The surface this binder covers lies on a MaoC-like domain-containing protein from Motiliproteus. It takes in the loop at the start of the chain, a short acidic helix, the turn and strand that follow it, a second strand bearing arginines, and a loop near the far end of the chain. The binder is a nanobody, numbered sequentially rather than by an antibody scheme. All structures and binding outcomes here come from prediction, not measurement.

Target sequence: MNTEFCPLPDGARLWYWDDFAPGQCYQLGSYYLSKQEILEFGRHYDPLTIHTDEAGAKQTPLGGLCASGIQTIAVAQKLQIEQLFSKTAIVAGASMNNLKLRRPVWPDQSLSARIKIQRCYRMPTNPKHGMVEYQMWVLDQQGARVASFEIGIVLQCRPDAPTAVANSTSTN

Starting binder: QVQLQESGGGLVQAGGSLRLSCVASGRIDSSYVMVWFRQAPGKERKFVAAIGRSGPNYAESVKGRFTISRDNAKNTVHLQMNSLKPEDTAVYYCHSNDTETGEEYWGKGTQVTVSS

Structure prediction before any mutation:
Amino acid sequence: MNTEFCPLPDGARLWYWDDFAPGQCYQLGSYYLSKQEILEFGRHYDPLTIHTDEAGAKQTPLGGLCASGIQTIAVAQKLQIEQLFSKTAIVAGASMNNLKLRRPVWPDQSLSARIKIQRCYRMPTNPKHGMVEYQMWVLDQQGARVASFEIGIVLQCRPDAPTAVANSTSTN
Amino acid sequence: QVQLQESGGGLVQAGGSLRLSCVASGRIDSSYVMVWFRQAPGKERKFVAAIGRSGPNYAESVKGRFTISRDNAKNTVHLQMNSLKPEDTAVYYCHSNDTETGEEYWGKGTQVTVSS
């Protein structure tokens, strides 16, 4: 079944908080995650045997080398920045909630990501900023969810009045 | 508290047009994000179009065929649906999101049926 995705920003103009609405879905492309990247990340940031030693990993209950769950989050971050938020008036990340690491991420496969906007509201303490809260899913090549989590980010509100909204509704 | 009432649904042949309206019982203004969703039988509810302080935003499948607009003086949001296809058949729901409070409101829906 097709998800109703919205077009990503093309970079012609900066997107602001005002450009987001509940229900919008965005497909954030994919990233090939090599064995060598898994080993390097594990060695630096998550040095469990299952992330750093292929032969040793086969001797664990998990049964094979896999990516750190933290690396999976980092891939999702890379995809959402490259495809969407680098073209927005982003201020800062605010939250990450309800993280589920649902499946191992095996070497030498592509991960994809998509988001669904859940809530958009102005910051109570600064009306020039707004919160966008959204669901993130990271999928493997078979379309299975490997991770899911909720994100809140803060964006600048558009400094001027919104771009023209057609006032043609009076013609009915 | 805002109550939303959709109208304008009906049966139409493929290629035809319909105009949906959503009237709010309370004042809505530019601080509200107004959204049309649709739900086909046995499917989850899906985003169609939204309008807030920015200009309109559309799902890819309807861009170029549907136009969302609002008339704040009349507390009304419209969805002009052109070049309708059988896959547009669904119940269409109006949704209001108050961006100052986070409160959400839903209409009861209006049926759109597109025959081939």
């Amino acid at each position: 079944m097709n998800t109703e995705f919205c077009p990503l920003p093309d970079g012609a103009r900066l997107w602001y908080w005002d450009d987001f609405a509940p229900g919008q879905c965005y497909q954030l492309g994919s990233y090939y995650l090599s064995k060598q990247e898994i080993l390097e990340f594990g060695r630096h940031y998550d040095p469990l045997t299952i992330h750093t030693d292929e032969a040793g990993a086969k001797q664990t209950p998990l049964g094979g080398l896999c990516a750190s769950g933290i690396q999976t989050i980092a891939v999702a971050q890379k995809l959402q920045i490259e495809q969407l938020f680098s073209k927005t008036a982003i201020v800062a990340g605010a939250s990450m909630n309800n993280l589920k690491l649902r499946r191992p991420v095996w070497p030498d496969q592509s991960l994809s990501a998509r988001i669904k906007i859940q809530r958009c509201y102005r910051m109570p303490t600064n009306p020039k900023h707004g919160m966008v809260e959204y669901q993130m899913w990271v999928l493997d090549q078979q379309g299975a969810r490997v991770a899911s989590f909720e994100i809140g980010i803060v964006l600048q509100c558009r400094p001027d009045a919104p771009t023209a909204v057609a006032n043609s509704t009076s013609t009915n | 508290q805002v109550q939303l009432q959709e109208s304008g649904g009906g049966l139409v042949q493929a290629g035809g047009s319909l105009r949906l309206s959503c009237v709010a019982s309370g004042r809505i203004d530019s601080s509200y994000v107004m959204v049309w969703f649709r739900q086909a039988p046995g499917k989850e509810r899906k985003f169609v179009a939204a309008i807030g302080r920015s200009g309109p935003n559309y799902a890819e499948s309807v861009k170029g065929r549907f136009t969302i607009s609002r008339d704040n003086a009349k507390n009304t949001v419209h969805l002009q649906m052109n070049s309708l296809k059988p896959e547009d058949t669904a119940v269409y729901y109006c949704h209001s999101n108050d961006t100052e409070t986070g409160e959400e409101y839903w209409g009861k829906g209006t049926q759109v049926t597109v025959s081939s």

Each trial edits the reference, the best design so far, which is initially the starting binder.

Trial 1 makes R53H+T99Q. Binder R53, in CDR2, forms a salt bridge with target D18 while lying near the like charge of R122. Binder T99, in CDR3, rests on target W17 and pairs backbone to backbone with R122. Following these edits, the binder is predicted to bind far more weakly. No reliable pose emerges. Histidine is shorter than arginine and mostly uncharged, so a lost salt bridge is plausible, but the two edits cannot be separated.

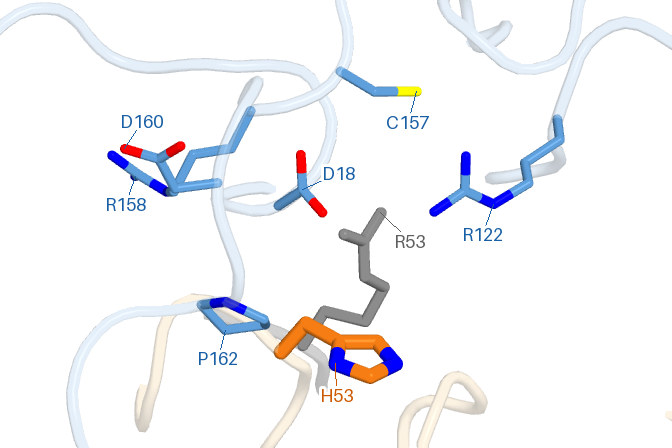
R53H, laid onto the earlier design's pose near target D18, R122 and R158, with the old side chain gray, the new one orange and target residues blue. The close-ups each come from a single predicted structure, whose polar contacts are dashed; the text follows the consensus of the predictions, so the two can differ.

Trial 2 makes Y58I+E100K. Y58, in CDR2, grazes target C6 and P7, and E100, in CDR3, forms a salt bridge with target R122. The computed consequence for complex formation is a large loss. Again the binder has no dependable placement. Lysine would bring a positive charge up to R122, though removing the tyrosine ring may matter too.

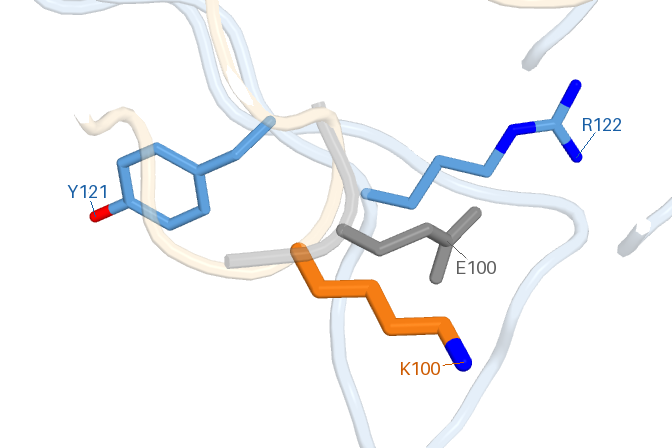
E100K beside target Y121 and R122.

Trial 3 makes I51Y, at a CDR2 position with no lasting target contact. The I51Y variant is predicted to engage the target more strongly than the reference does, and the edit is carried forward. The tyrosine has no lasting contact either, but binder R53 now packs against target D18 as well as pairing with its charge. The ring may act indirectly, by adjusting the loop.

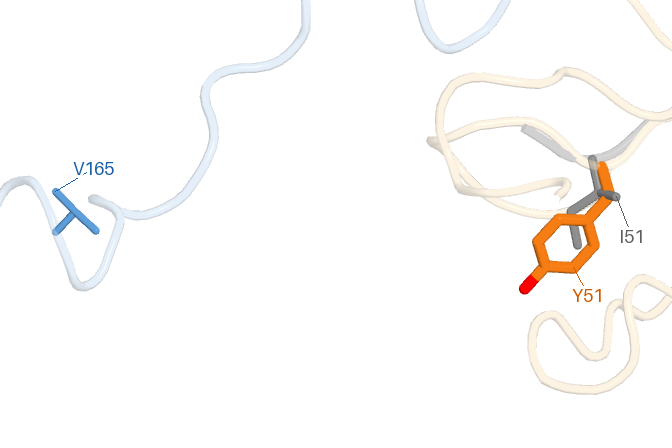
I51Y, shown with target V165.

Trial 4 makes G102S in CDR3, where the glycine only brushes target Y121. The binder bearing G102S is modelled to engage the target far less tightly than the reference does. The serine gains a hydrogen bond to target R119, while binder V33 loses its packing on A21 and binder S54 its packing on D19. In this design, the new bond may come at the price of a shifted fit.

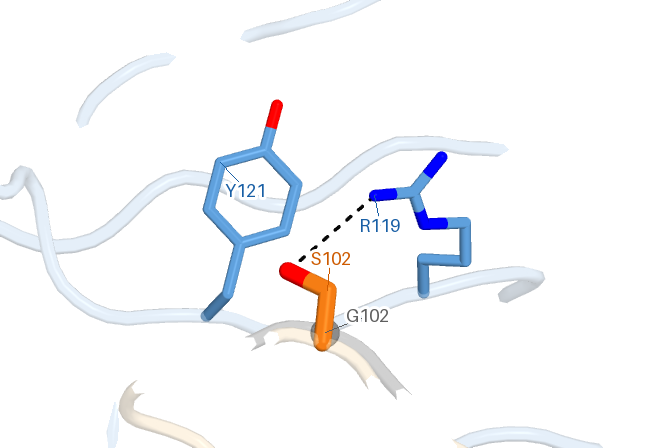
G102S next to target R119 and Y121.

Trial 5 makes T99S, at the CDR3 threonine that rests on target W17 and bonds to the backbone of R122. Predicted affinity declines from the reference. The backbone bond survives, but the packing on W17 goes. The smaller, more polar serine is probably a poorer partner for the tryptophan ring.

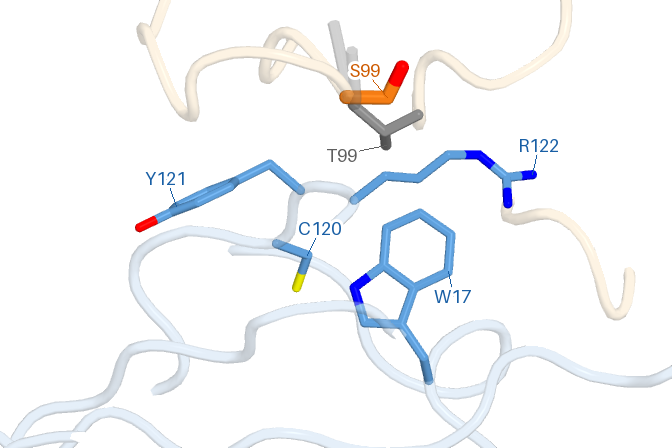
T99S among target W17, C120, Y121 and R122.

Trial 6 makes S31R+A59V. S31, in CDR1, has no persistent target contact, and A59, in CDR2, lightly touches target E4, F5 and C6. Following these edits, the binder is expected to bind more strongly, and both enter the reference. R31 finds no steady partner, whereas V59 packs against E4 and F5. A fuller nonpolar side chain against the target's opening loop is a reasonable explanation, although neither edit is tested alone.

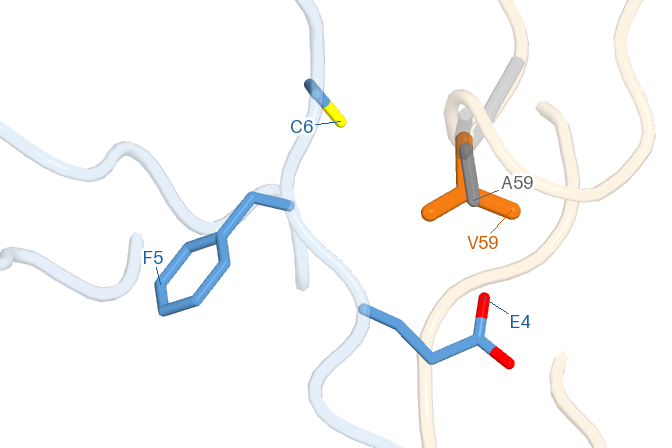
A59V alongside target E4, F5 and C6.

Trial 7 makes G102S in the updated reference, whose glycine still skims target Y121. The predicted consequence for complex formation is essentially nil, and the reference stands. This time the serine merely skims Y121 too, without the bond to R119. The contrast with trial 4 suggests that the effect of this edit depends on the rest of the binder.

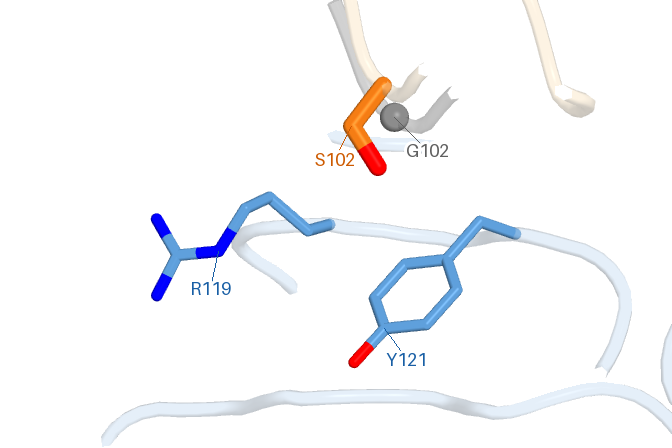
G102S, with target R119 and Y121.

Trial 8 makes V33A in CDR1, where the valine packs against target A21. The V33A variant is computed to engage the target far less strongly than the reference does. Alanine no longer holds that contact, and the salt bridge from binder E100 to target R122 also disappears. The valine's bulk may both cover A21 and help position CDR3.

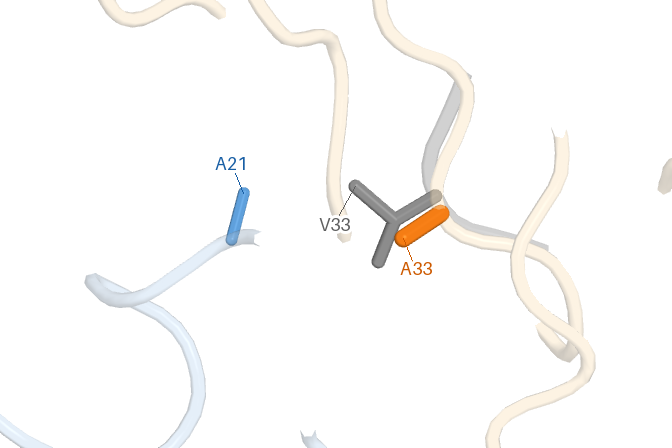
V33A opposite target A21.

Trial 9 makes E104D, at a CDR3 glutamate in glancing contact with target Q118 and R119. The binder bearing E104D is predicted to engage the target about as tightly as the reference does, and the edit is not kept. The shorter aspartate has no regular target contact, which suggests that the original touch contributes little.

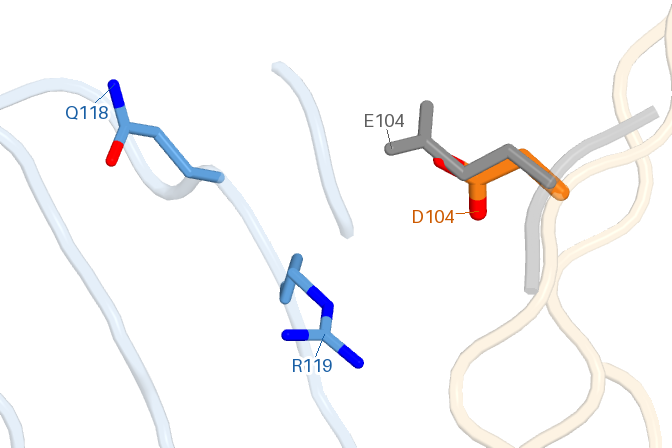
E104D near target Q118 and R119.

Trial 10 makes R53Y. The CDR2 arginine packs on target D18 and forms a salt bridge with it, close to R122. Predicted affinity falls far below that of the reference. Tyrosine keeps the packing but cannot supply the charge, and the bridge between binder E100 and target R122 is lost too. Pairing with D18 appears to outweigh any repulsion from the nearby target arginine.

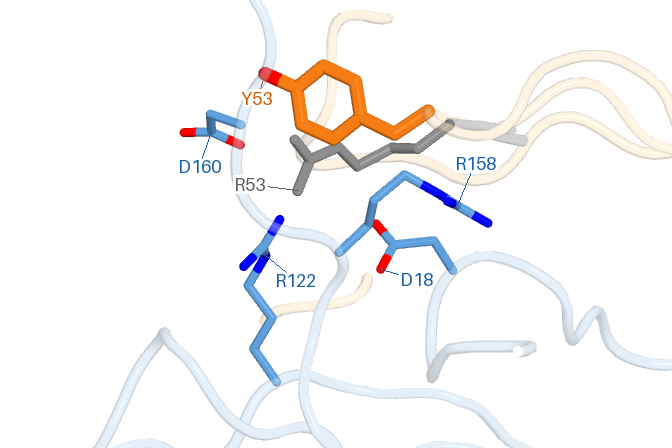
R53Y amid target D18, R122, R158 and D160.

Trial 11 makes N97L in CDR3, where the asparagine lies against target P22. Following N97L, the binder is modelled to bind more weakly. Leucine packs on both P22 and C120, but binder H95 loses its contact with P22, and binder S61 its hydrogen bond to target E4. The bulkier, nonpolar side chain seems to unsettle the fit elsewhere.

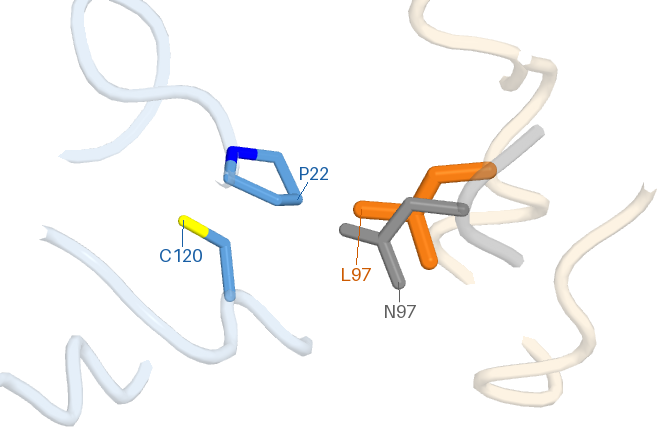
N97L beside target P22 and C120.

Trial 12 makes N57H+T99A. N57, in CDR2, hydrogen-bonds to target Q24, and T99 has its contacts with W17 and the R122 backbone. The computed consequence for complex formation is a loss. Histidine gives up Q24, packs on target W15 and D19, and hydrogen-bonds to both the side chain and backbone of D19. Alanine keeps the backbone bond and, unlike serine, the W17 packing. The missing Q24 bond may be responsible, but neither edit is isolated.

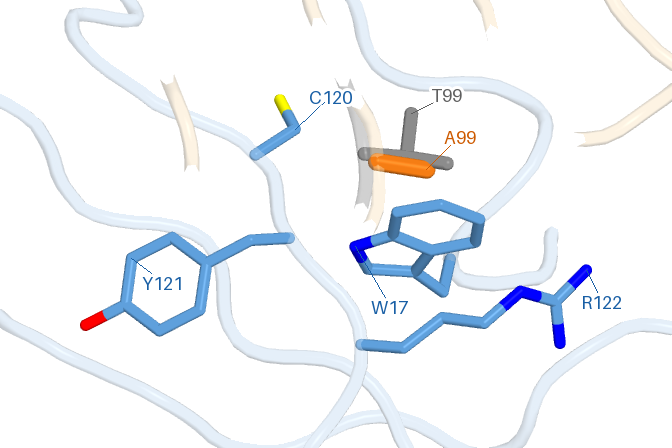
T99A with target W17, C120, Y121 and R122.

Trial 13 makes S54N in CDR2. The serine packs on target D18 and D19 and hydrogen-bonds to D19 and R158. The S54N variant is expected to engage the target about as strongly as the reference does, so serine stays. Asparagine preserves these contacts and adds packing on R158. Either small polar side chain apparently serves this charged patch.

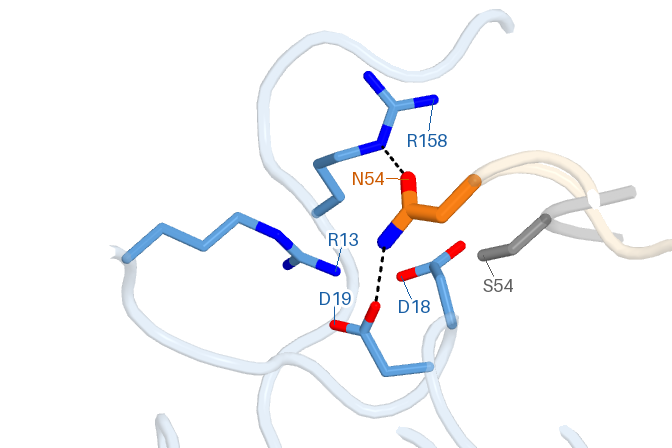
S54N among target R13, D18, D19 and R158.

Trial 14 makes V35A in CDR1, where the valine has only a faint contact with target P22. The binder bearing V35A is predicted to engage the target far more tightly and becomes the reference. Alanine makes no stable target contact, so direct interactions do not explain the gain. Removing bulk may let neighboring residues settle better around P22.

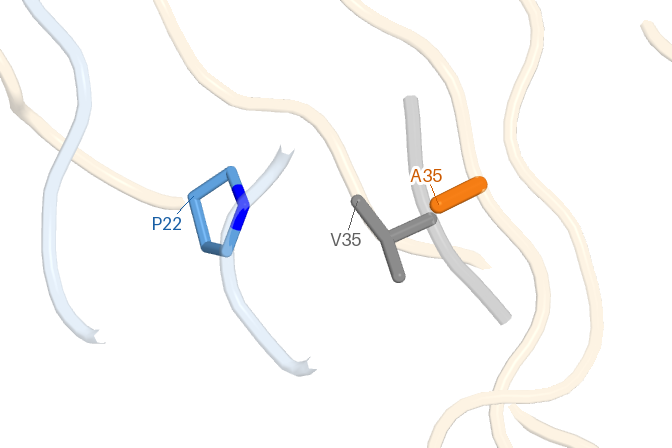
V35A facing target P22.

Trial 15 makes R53Y in this new reference. The arginine retains its packing and salt bridge with target D18, lies near R122 and R158, and hydrogen-bonds to R158 through its backbone. Predicted affinity declines from the reference. Tyrosine packs on W17 and D18, but the salt bridge and backbone bond are gone, and binder S54 stops packing on D19. The penalty is milder than in trial 10, yet ring packing again seems a poor substitute for charge.

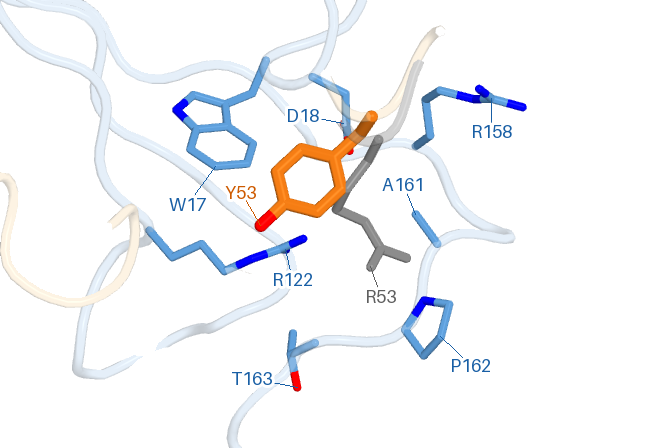
R53Y near target W17, D18, R122 and R158.

Trial 16 makes N57Q+N97L. N57 hydrogen-bonds to target Q24, while N97 rests on P22 and now bonds to the backbone of C120. Following these edits, the binder is predicted to bind more weakly. Glutamine only grazes target R13, D19 and Q24. Leucine packs on P22 and C120 but cannot make the hydrogen bond, and H95 again loses P22. Both edits remove a polar contact, and either could contribute.

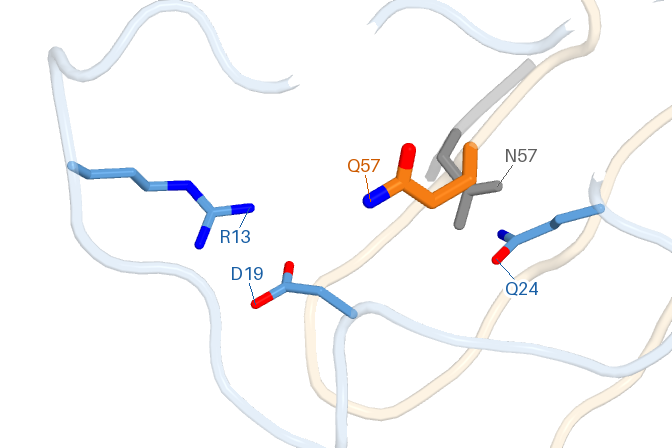
N57Q with target R13, D19 and Q24.

Trial 17 makes N97I, replacing the asparagine that touches target P22 and bonds to the C120 backbone. The modelled consequence for complex formation is a large loss. No trustworthy pose is available to inspect. Like leucine, isoleucine lacks a polar side chain, and its branch close to the backbone may be harder still to accommodate.

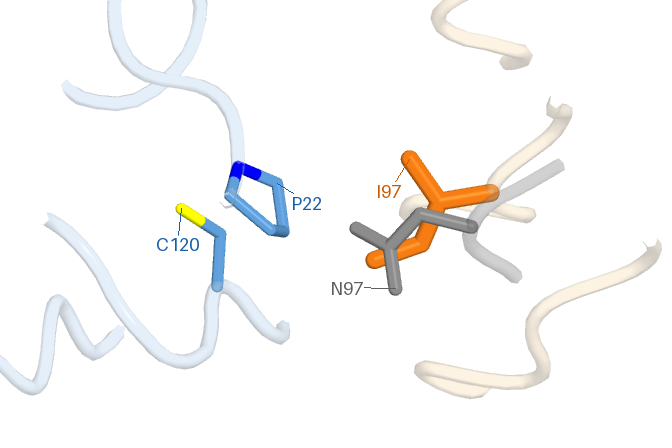
N97I next to target P22 and C120.

The best design overall is the reference from trial 14, carrying S31R+V35A+I51Y+A59V. Its interface is predicted with confidence, and its computed binding is far better than that of the starting binder.

Final binder: QVQLQESGGGLVQAGGSLRLSCVASGRIDSRYVMAWFRQAPGKERKFVAAYGRSGPNYVESVKGRFTISRDNAKNTVHLQMNSLKPEDTAVYYCHSNDTETGEEYWGKGTQVTVSS

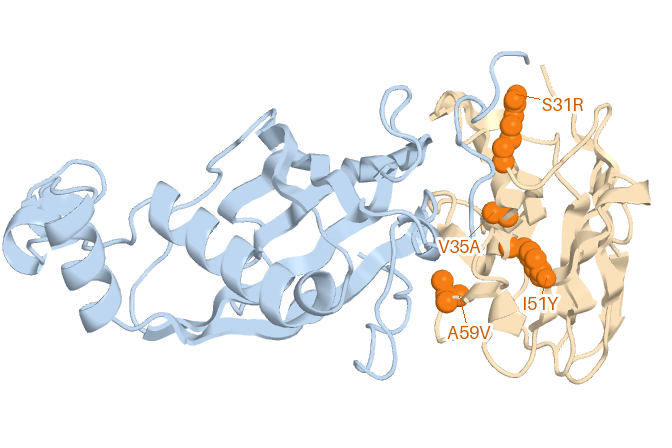
The whole final complex, with the target pale blue, the binder pale orange and side chains that differ from the start as orange spheres.

On this target, the predictions favor a binder that meets the acidic helix with arginine at position 53, paired with D18, and a small polar residue at 54, bonded to D19. They favor asparagine at 57 for target Q24, although it is only replaced alongside other edits. In CDR3 they favor asparagine at 97, against target P22 and the C120 backbone, and threonine at 99, against W17 and the R122 backbone.

The rest of the modelled interface rests on positions that no trial edits. Binder H95 packs on target P22, F37 and F47 cover G23, and F47 also meets C6 and Q24. Binder R38 and S61 hold target E4, while K46 and E60 bond to the backbone of N2 and F5.

Around these contacts, the predictions favor alanine at binder position 35, tyrosine at 51, and valine at 59 together with arginine at 31. They also favor keeping V33, though its A21 contact is not a steady part of the final interface. They disfavor tyrosine at 53, serine at 99, leucine or isoleucine at 97 and, less certainly, lysine at 100. An added contact is no assurance of a predicted gain here, particularly when it displaces an existing one.